A binding site made largely of β-strands poses a problem of fit: a partner must cover exposed hydrophobic side chains while also satisfying the charges and backbone groups among them. The site considered here lies on a CHRD domain-containing protein from Bacillaceae, and the binder is a nanobody. All structures and binding outcomes described come from computation, not measurement.

Target sequence: MYNDYFYIAELTGSQESPPVRTYADGTTLFHVSRKGNEIRYRLAANNIKNMTQAHIQVGRRNINGPVVAFLSSEGASLGEQETILEGFLTSADLTGPLKDKSISDLVDLMNAGKAYVNIHSKTYPNGEIRGKITQH

Starting nanobody: EVQLVESGGGLVQPGGSLRLSCAASDYTSSIEYTGWYRQAPGKGREFVAAIIRDDFTNYADSVKGRFTISRDNSKNTVYLQMNSLRAEDTAVYYCAAVDLYYSARMYWGQGTQVTVSS

Predicted structure:
């Protein structure tokens, strides 16, 4: 990669499979570095009660697939109207089917429409809100 | 809630220039991403340019070298300087933002018309 790239996921319950009826929603911004070896992320979520996990997973629309990166394992509702999480991903952070792969391999999945963000909660342990990662 | 107001659109001749503005109504320290998008009649909305809080930028290939995105934090405003305009740049231009304080979605402006014709 010779440019910085931005990816956004807009998260809703209607994108879960099967759909989840919830007032929760969220947004994740990804910034892929010019070298293509690092992704900075910032995730915001509203109206999540007892958030447990946030992941990048593999799957197209209506397909639930394996986790390939953790965005947070400790995100919990803190009594505010929103949760904000941030961090960095490198190849060392990749897991599941992307274990021992590169950030470039994750970006390829994102460009192919095969990657989504999923936020889990105590009420919805398989996911409460989800959004496809799209390039911007 | 963040409100975005676009301005600076208009009618311009091919080869001309316009400067679009996207003014945010709220505290800009929570805005992580501002992007410009455009939609021509009968087409989908397409990405034009973006700037993030750290001043990293990206551009669609069709506008590289002609358009420049910039930010003035003292005015809570993001600009799109459009030079060497062509007929195919004719569209409604929208700004959009990701705001982590009010966030759980992208916020969109109302749009401003840019028309490039002889």
């Amino acid at each position: 990669m010779y440019n910085d790239y931005f990816y956004i996921a807009e998260l809703t319950g209607s994108q879960e499979s099967p759909p989840v009826r919830t007032y929760a929603d969220g947004t994740t911004l990804f910034h892929v570095s010019r070298k293509g070896n690092e992704i900075r992320y910032r995730l915001a979520a509203n109206n999540i009660k007892n958030m447990t996990q946030a992941h990048i997973q593999v799957g197209r629309r209506n397909i639930n697939g394996p986790v390939v990166a953790f965005l947070s394992s400790e995100g919990a509702s803190l009594g505010e109207q929103e949760t904000i999480l941030e961090g960095f991903l490198t190849s060392a952070d990749l897991t599941g089917p992307l274990k021992d792969k590169s950030i470039s391999d994750l970006v390829d999945l994102m460009n192919a429409g095969k990657a989504y963000v999923n936020i889990h909660s105590k009420t919805y342990p398989n996911g409460e809100i989800r959004g496809k990662i799209t390039q911007h | 809630e963040v409100q975005l107001v676009e301005s600076g659109g208009g009618l311009v001749q091919p080869g001309g220039s316009l400067r679009l503005s996207c003014a945010a109504s709220d505290y800009t320290s929570s805005i992580e991403y501002t992007g410009w998008y455009r939609q021509a009649p009968g087409k989908g909305r397409e990405f034009v340019a973006a700037i993030i809080r750290d001043d990293f930028t990206n551009y669609a290939d069709s506008v590289k070298g002609r358009f420049t995105i910039s930010r003035d934090n003292s005015k809570n405003t993001v600009y799109l300087q459009m030079n060497s305009l062509r007929a195919e740049d004719t569209a409604v231009y929208y700004c959009a933002a990701v705001d982590l304080y009010y966030s759980a979605r992208m916020y969109w402006g109302q749009g401003t018309q840019v028309t490039v014709s002889s």

Residues are numbered sequentially along each chain, without an antibody numbering scheme. Every change is in the binder, and each variant is built on and compared with the incumbent, the best design so far.

## Variant 1: F56R/A104I

In CDR2, F56 rests against target D4, F6 and H31. In CDR3, A104 lies on target D25 and G26 and makes a backbone hydrogen bond to target T27. The variant scores far below the incumbent. No reliable binding geometry emerges, so neither the new charge nor the added bulk can be singled out.

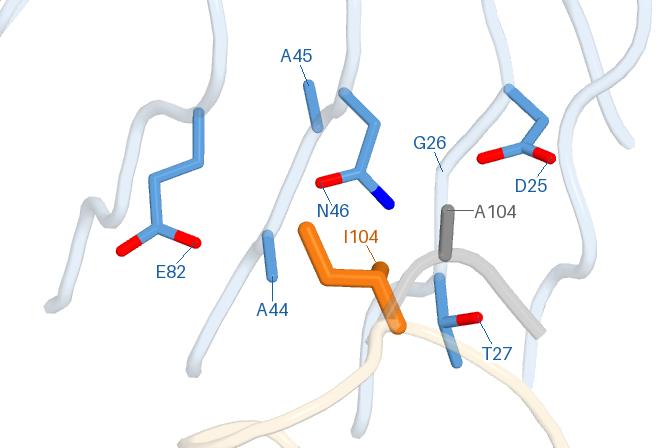
A104I near target D25, G26 and T27, with the old side chain gray, the new one orange and target residues blue. In every panel, a dashed line is a polar contact in that particular model; the text goes by what most predictions agree on, which may be fewer bonds.

## Variant 2: A50P/L100F

A50 in CDR2 touches target F6, and L100 in CDR3 covers target R42 and A44. Predicted affinity is lower. F100 extends to target T27 and L29, but the binder shifts: P50 leaves target F6 and only grazes target H136, while binder Y33, N58 and A104 lose some packing. The gains may not repay that displacement.

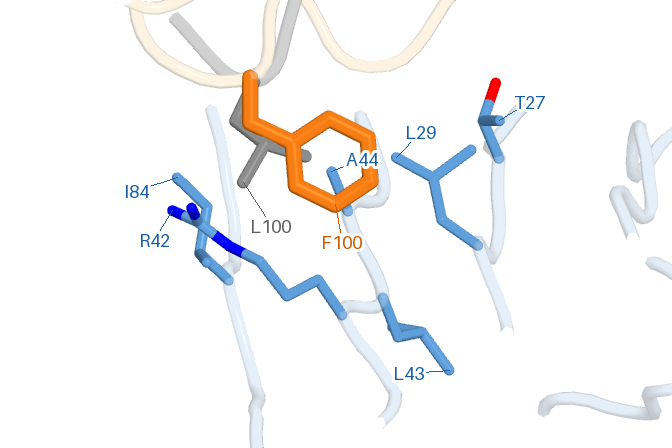
L100F beside target T27, L29, R42 and A44.

## Variant 3: R53K/L100N

R53 in CDR2 sits close to the like charge of target R42, on which L100 also packs. This pair is predicted to be strongly deleterious, and the model cannot place the binder with confidence. Lysine keeps the charge, so the loss of leucine's hydrophobic surface is the likelier, though untested, cause.

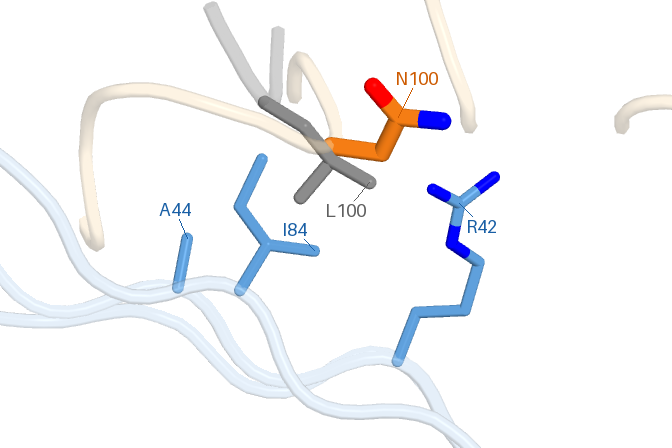
L100N laid onto the earlier design's pose, near target R42, A44 and I84.

## Variant 4: F56E/V98T

F56 contacts target D4, F6 and H31, while V98 in CDR3 leans on target T27. The result is a much poorer predicted binder, with no dependable pose. Both changes put polar groups at packing positions, and glutamate might also be repelled by target D4.

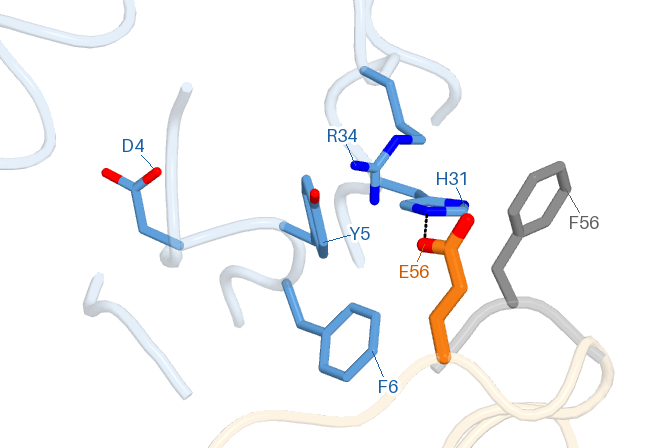
F56E near target D4, F6 and H31.

## Variant 5: D54E/F56A

D54 in CDR2 forms a salt bridge with target R40, close to where F56 meets target D4, F6 and H31. The variant scores above the incumbent and replaces it. E54 keeps the bridge, and A56 still touches target D4 and F6, though no longer H31. The ring is evidently dispensable here; the gain could come from the longer acid, the smaller neighbor or both.

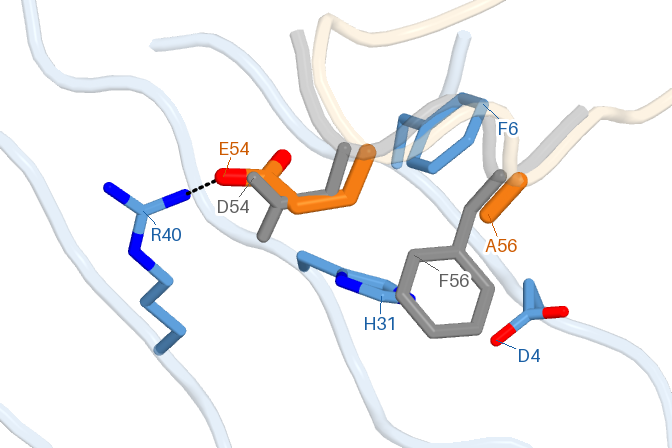
F56A and D54E with target D4, F6, H31 and R40.

## Variant 6: Y33F/E54I

Y33 in CDR1 lies among target F6, I8, L29 and H136, and E54 pairs with target R40. Together the changes are predicted to be deleterious. F33 retains the tyrosine's contacts, whereas I54 merely brushes target H31 and R40. The lost salt bridge is the more plausible cost.

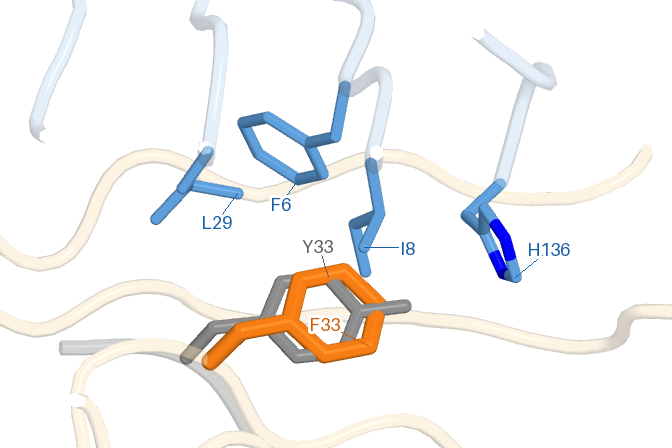
Y33F among target F6, I8, L29 and H136.

## Variant 7: L100Y

In the incumbent, L100 spans target T27, R42 and A44. With this single change, predicted affinity is lower. Y100 keeps target R42 and reaches I84 but gives up T27 and A44. As with phenylalanine earlier, a flat ring seems to suit this spot less well than a compact, branched side chain.

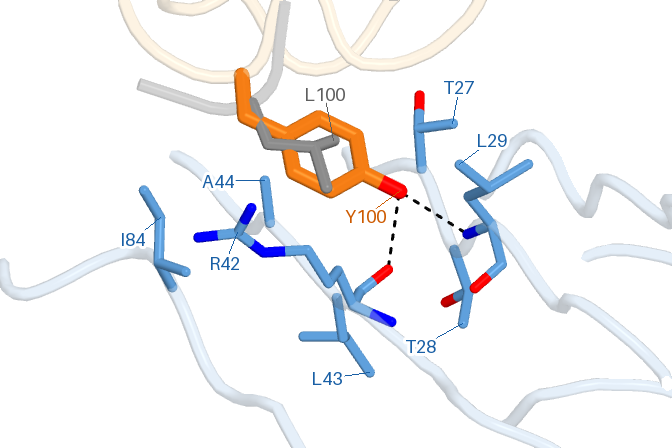
L100Y near target T27, R42, A44 and I84.

## Variant 8: A50P/N58H/Y101R

A50 and N58 in CDR2 both touch target F6, and Y101 in CDR3 rests on target I84. The variant scores below the incumbent. H58 hydrogen-bonds to the backbone of target D4 and H136 and packs along target D4, Y5 and F6, and P50 stays on F6. However, R101 scarcely reaches target I84, and binder A104 loses target A44. Proline, which lacks a backbone NH and suits strands poorly, is a suspect shared with variant 2, but it is never tested alone.

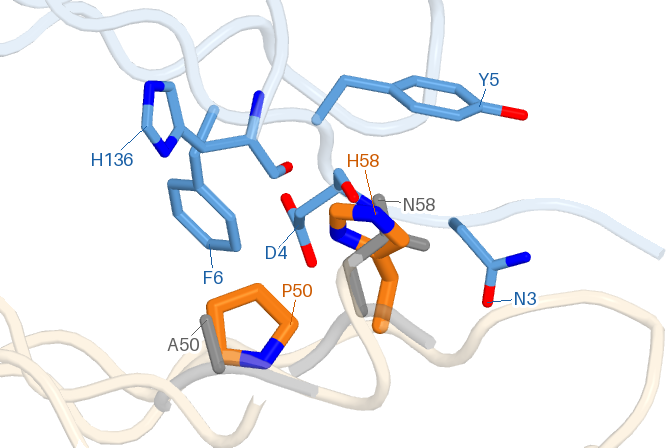
N58H and A50P near target D4, Y5, F6 and H136.

## Variant 9: A104L

A104 nestles against target D25, G26, A44 and N46, with its backbone hydrogen-bonded to target T27. Leucine makes a poorer predicted binder. It lies instead against target A44, N46, E82 and I84 and bonds through its backbone to N46, while both it and binder R105 lose their bonds to target T27. The longer side chain probably pushes the loop off that strand.

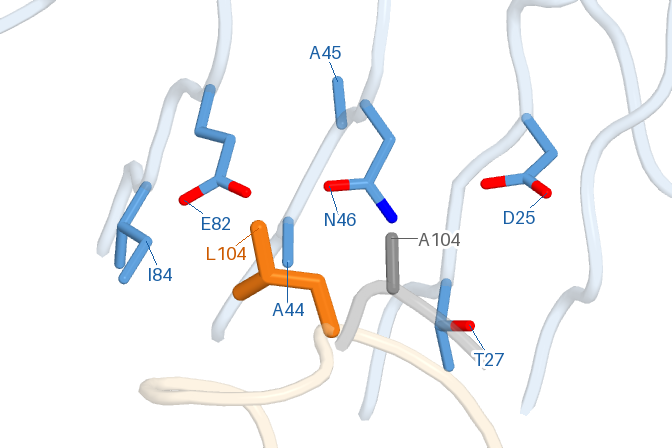
L104 and the original A104 near target T27, A44, N46, E82 and I84.

## Variant 10: E54W/M106N

E54 bridges to target R40, and M106 in CDR3 packs against target I8 and E10. Predicted affinity is lower. W54 spreads across target L29, H31, R40 and R42 and hydrogen-bonds to H31, while N106 bonds to target E10 but leaves I8. Nearby CDR2 residues gain packing, though binder A56 and A104 lose contacts. The new interactions apparently fail to replace an ion pair and methionine's hydrophobic cover.

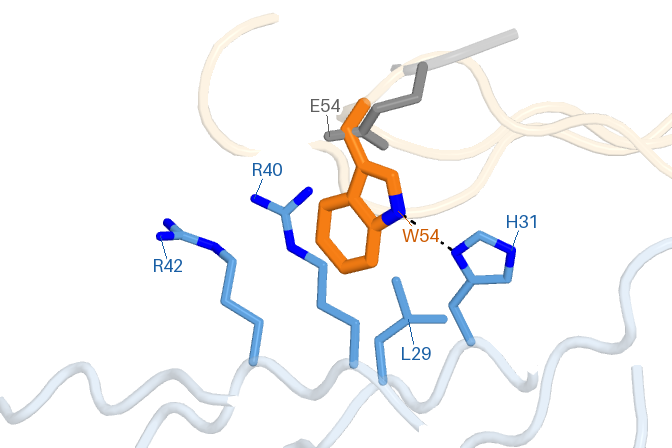
E54W over target L29, H31, R40 and R42.

## Variant 11: V98P/S103A

Within CDR3, V98 touches target T27, and S103 makes only glancing contact with target N46. The variant scores far below the incumbent and yields no trustworthy complex. Proline may distort the base of the loop, although a role for the serine cannot be excluded.

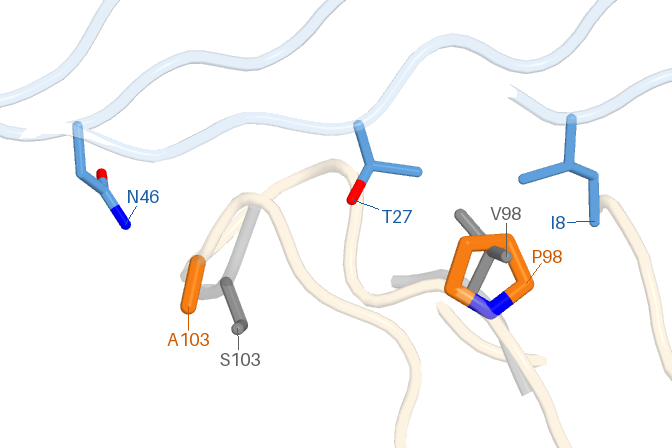
S103A and V98P near target I8, T27 and N46.

## Variant 12: I52M/A56Q/N58I

These CDR2 residues all meet target F6, with I52 also touching target H31 and A56 target D4. The combination is predicted to be severely deleterious. The binder's placement becomes uncertain, leaving no contacts to interpret; reshaping so much of the surface around one ring may spoil the fit.

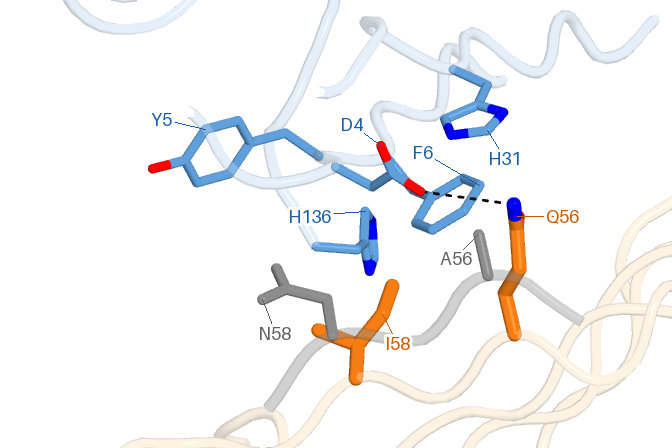
N58I and A56Q around target D4, Y5, F6 and H31.

## Variant 13: I52T/E54R/M106L

I52 covers target F6 and H31, E54 pairs with target R40, and M106 lies on target I8 and E10. Predicted affinity is far lower, and no convincing pose is found. Turning an acid into an arginine beside target R40 should be repulsive, but the other changes may contribute.

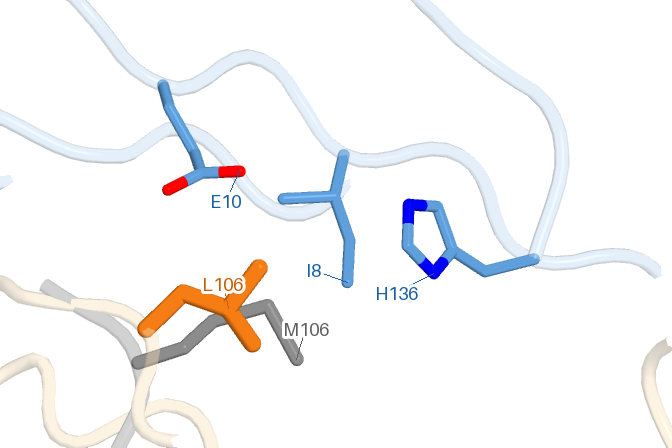
M106L beside target I8, E10 and H136.

## Variant 14: Y33F

The ring of Y33 contacts target F6, I8, L29 and H136. Removing its hydroxyl is predicted to be beneficial, and the variant becomes the incumbent. F33 has the same partners, so the contacts alone do not explain the gain; a largely nonpolar patch may simply prefer a ring with no polar group to desolvate. This also points to E54I as the liability in variant 6.

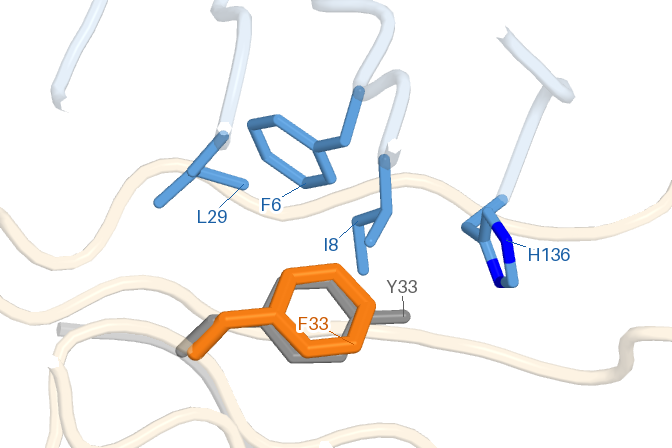
Y33F against target F6, I8, L29 and H136.

## Variant 15: Y101R

Y101 rests on target I84. The change is predicted to be neutral, and the incumbent stays. R101 only skims target E82 and I84, without a salt bridge, so the tyrosine's packing seems to matter little. The loss in variant 8 therefore more likely involves its CDR2 changes.

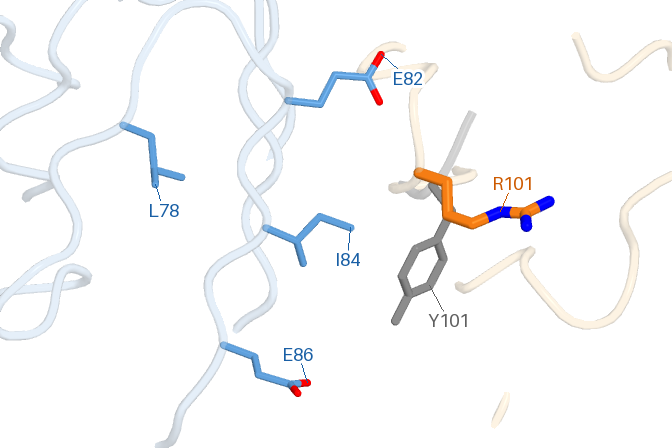
Y101R near target E82 and I84.

## Variant 16: R53K/Y59K

R53 lies near the positive charge of target R42, while Y59, also in CDR2, has no persistent target contact. The variant is a better predicted binder, and both changes are kept. K53 has only slight contact with target R42, K59 remains out of contact, and binder A104 gains packing on target D25. Eased repulsion is plausible, but an indirect effect of K59 cannot be ruled out. The tolerance of lysine at 53 strengthens the case against L100N in variant 3.

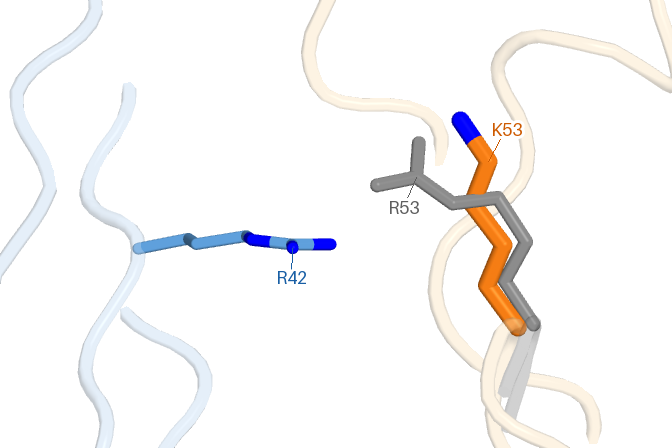
R53K beside target R42.

## Variant 17: D99V/Y101R/A104P

In CDR3, D99 makes no lasting target contact, Y101 touches target I84, and A104 lies on target D25, G26 and A44 while hydrogen-bonding to target T27. The variant scores above the incumbent and takes its place. R101 now packs on target E82 and I84 and forms a salt bridge with E82. P104 moves onto target A44 and N46, giving up the backbone-to-backbone bond with T27 but keeping another backbone hydrogen bond to it. Binder Y102 gains a backbone bond to target N46, and V99 stays off the target. Since Y101R alone is neutral in the prediction, its companions may shape the loop so that the arginine can engage.

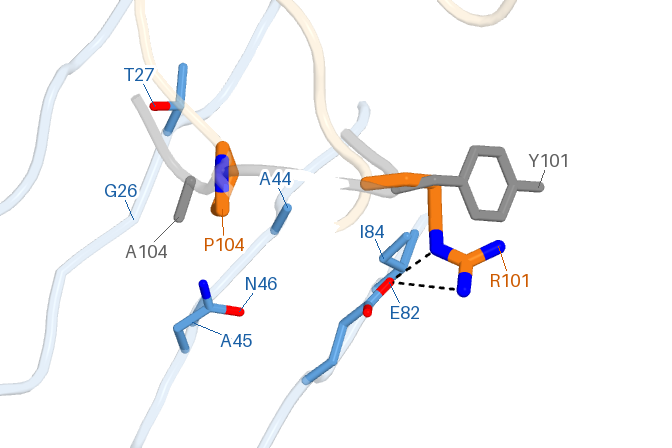
A104P and Y101R with target T27, A44, N46, E82 and I84.

## What the target asks of a binder

The best design is variant 17, which scores far above the start and has a confidently modelled interface. It carries Y33F/R53K/D54E/F56A/Y59K/D99V/Y101R/A104P.

Final nanobody: EVQLVESGGGLVQPGGSLRLSCAASDYTSSIEFTGWYRQAPGKGREFVAAIIKEDATNKADSVKGRFTISRDNSKNTVYLQMNSLRAEDTAVYYCAAVVLRYSPRMYWGQGTQVTVSS

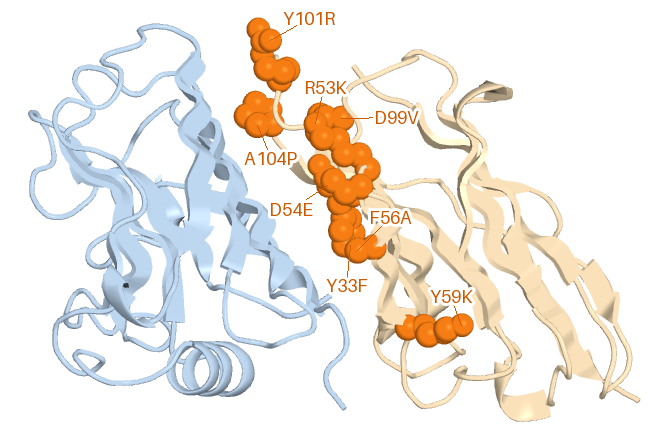
The final complex, with the target pale blue, the binder pale orange and side chains that differ from the start as orange spheres.

The predictions favor nonpolar cover for target F6, I8 and L29, with phenylalanine preferred to tyrosine at binder position 33. Binder A50, I52, A56 and N58 surround target F6, V98 and M106 meet target I8, and framework Y37 and F47 hold target H136. Leucine at binder position 100 suits target T27, R42 and A44 better than the alternatives tried.

Around this core, the predictions favor complementary charges: binder E32 and E54 against target R42 and R40, R105 against target D25, and R101 against target E82 when the loop positions it. Lysine is accommodated at binder position 53, although it remains near the like charge of target R42. A compact residue at 104, alanine or proline, lets the CDR3 backbone bond to target T27.

The clearest things to avoid are tyrosine at binder position 100, leucine at 104 and loss of the acid at 54. Proline at 50 or 98 and long polar side chains at 56 also accompany lower predicted affinity, though only in combination with other changes.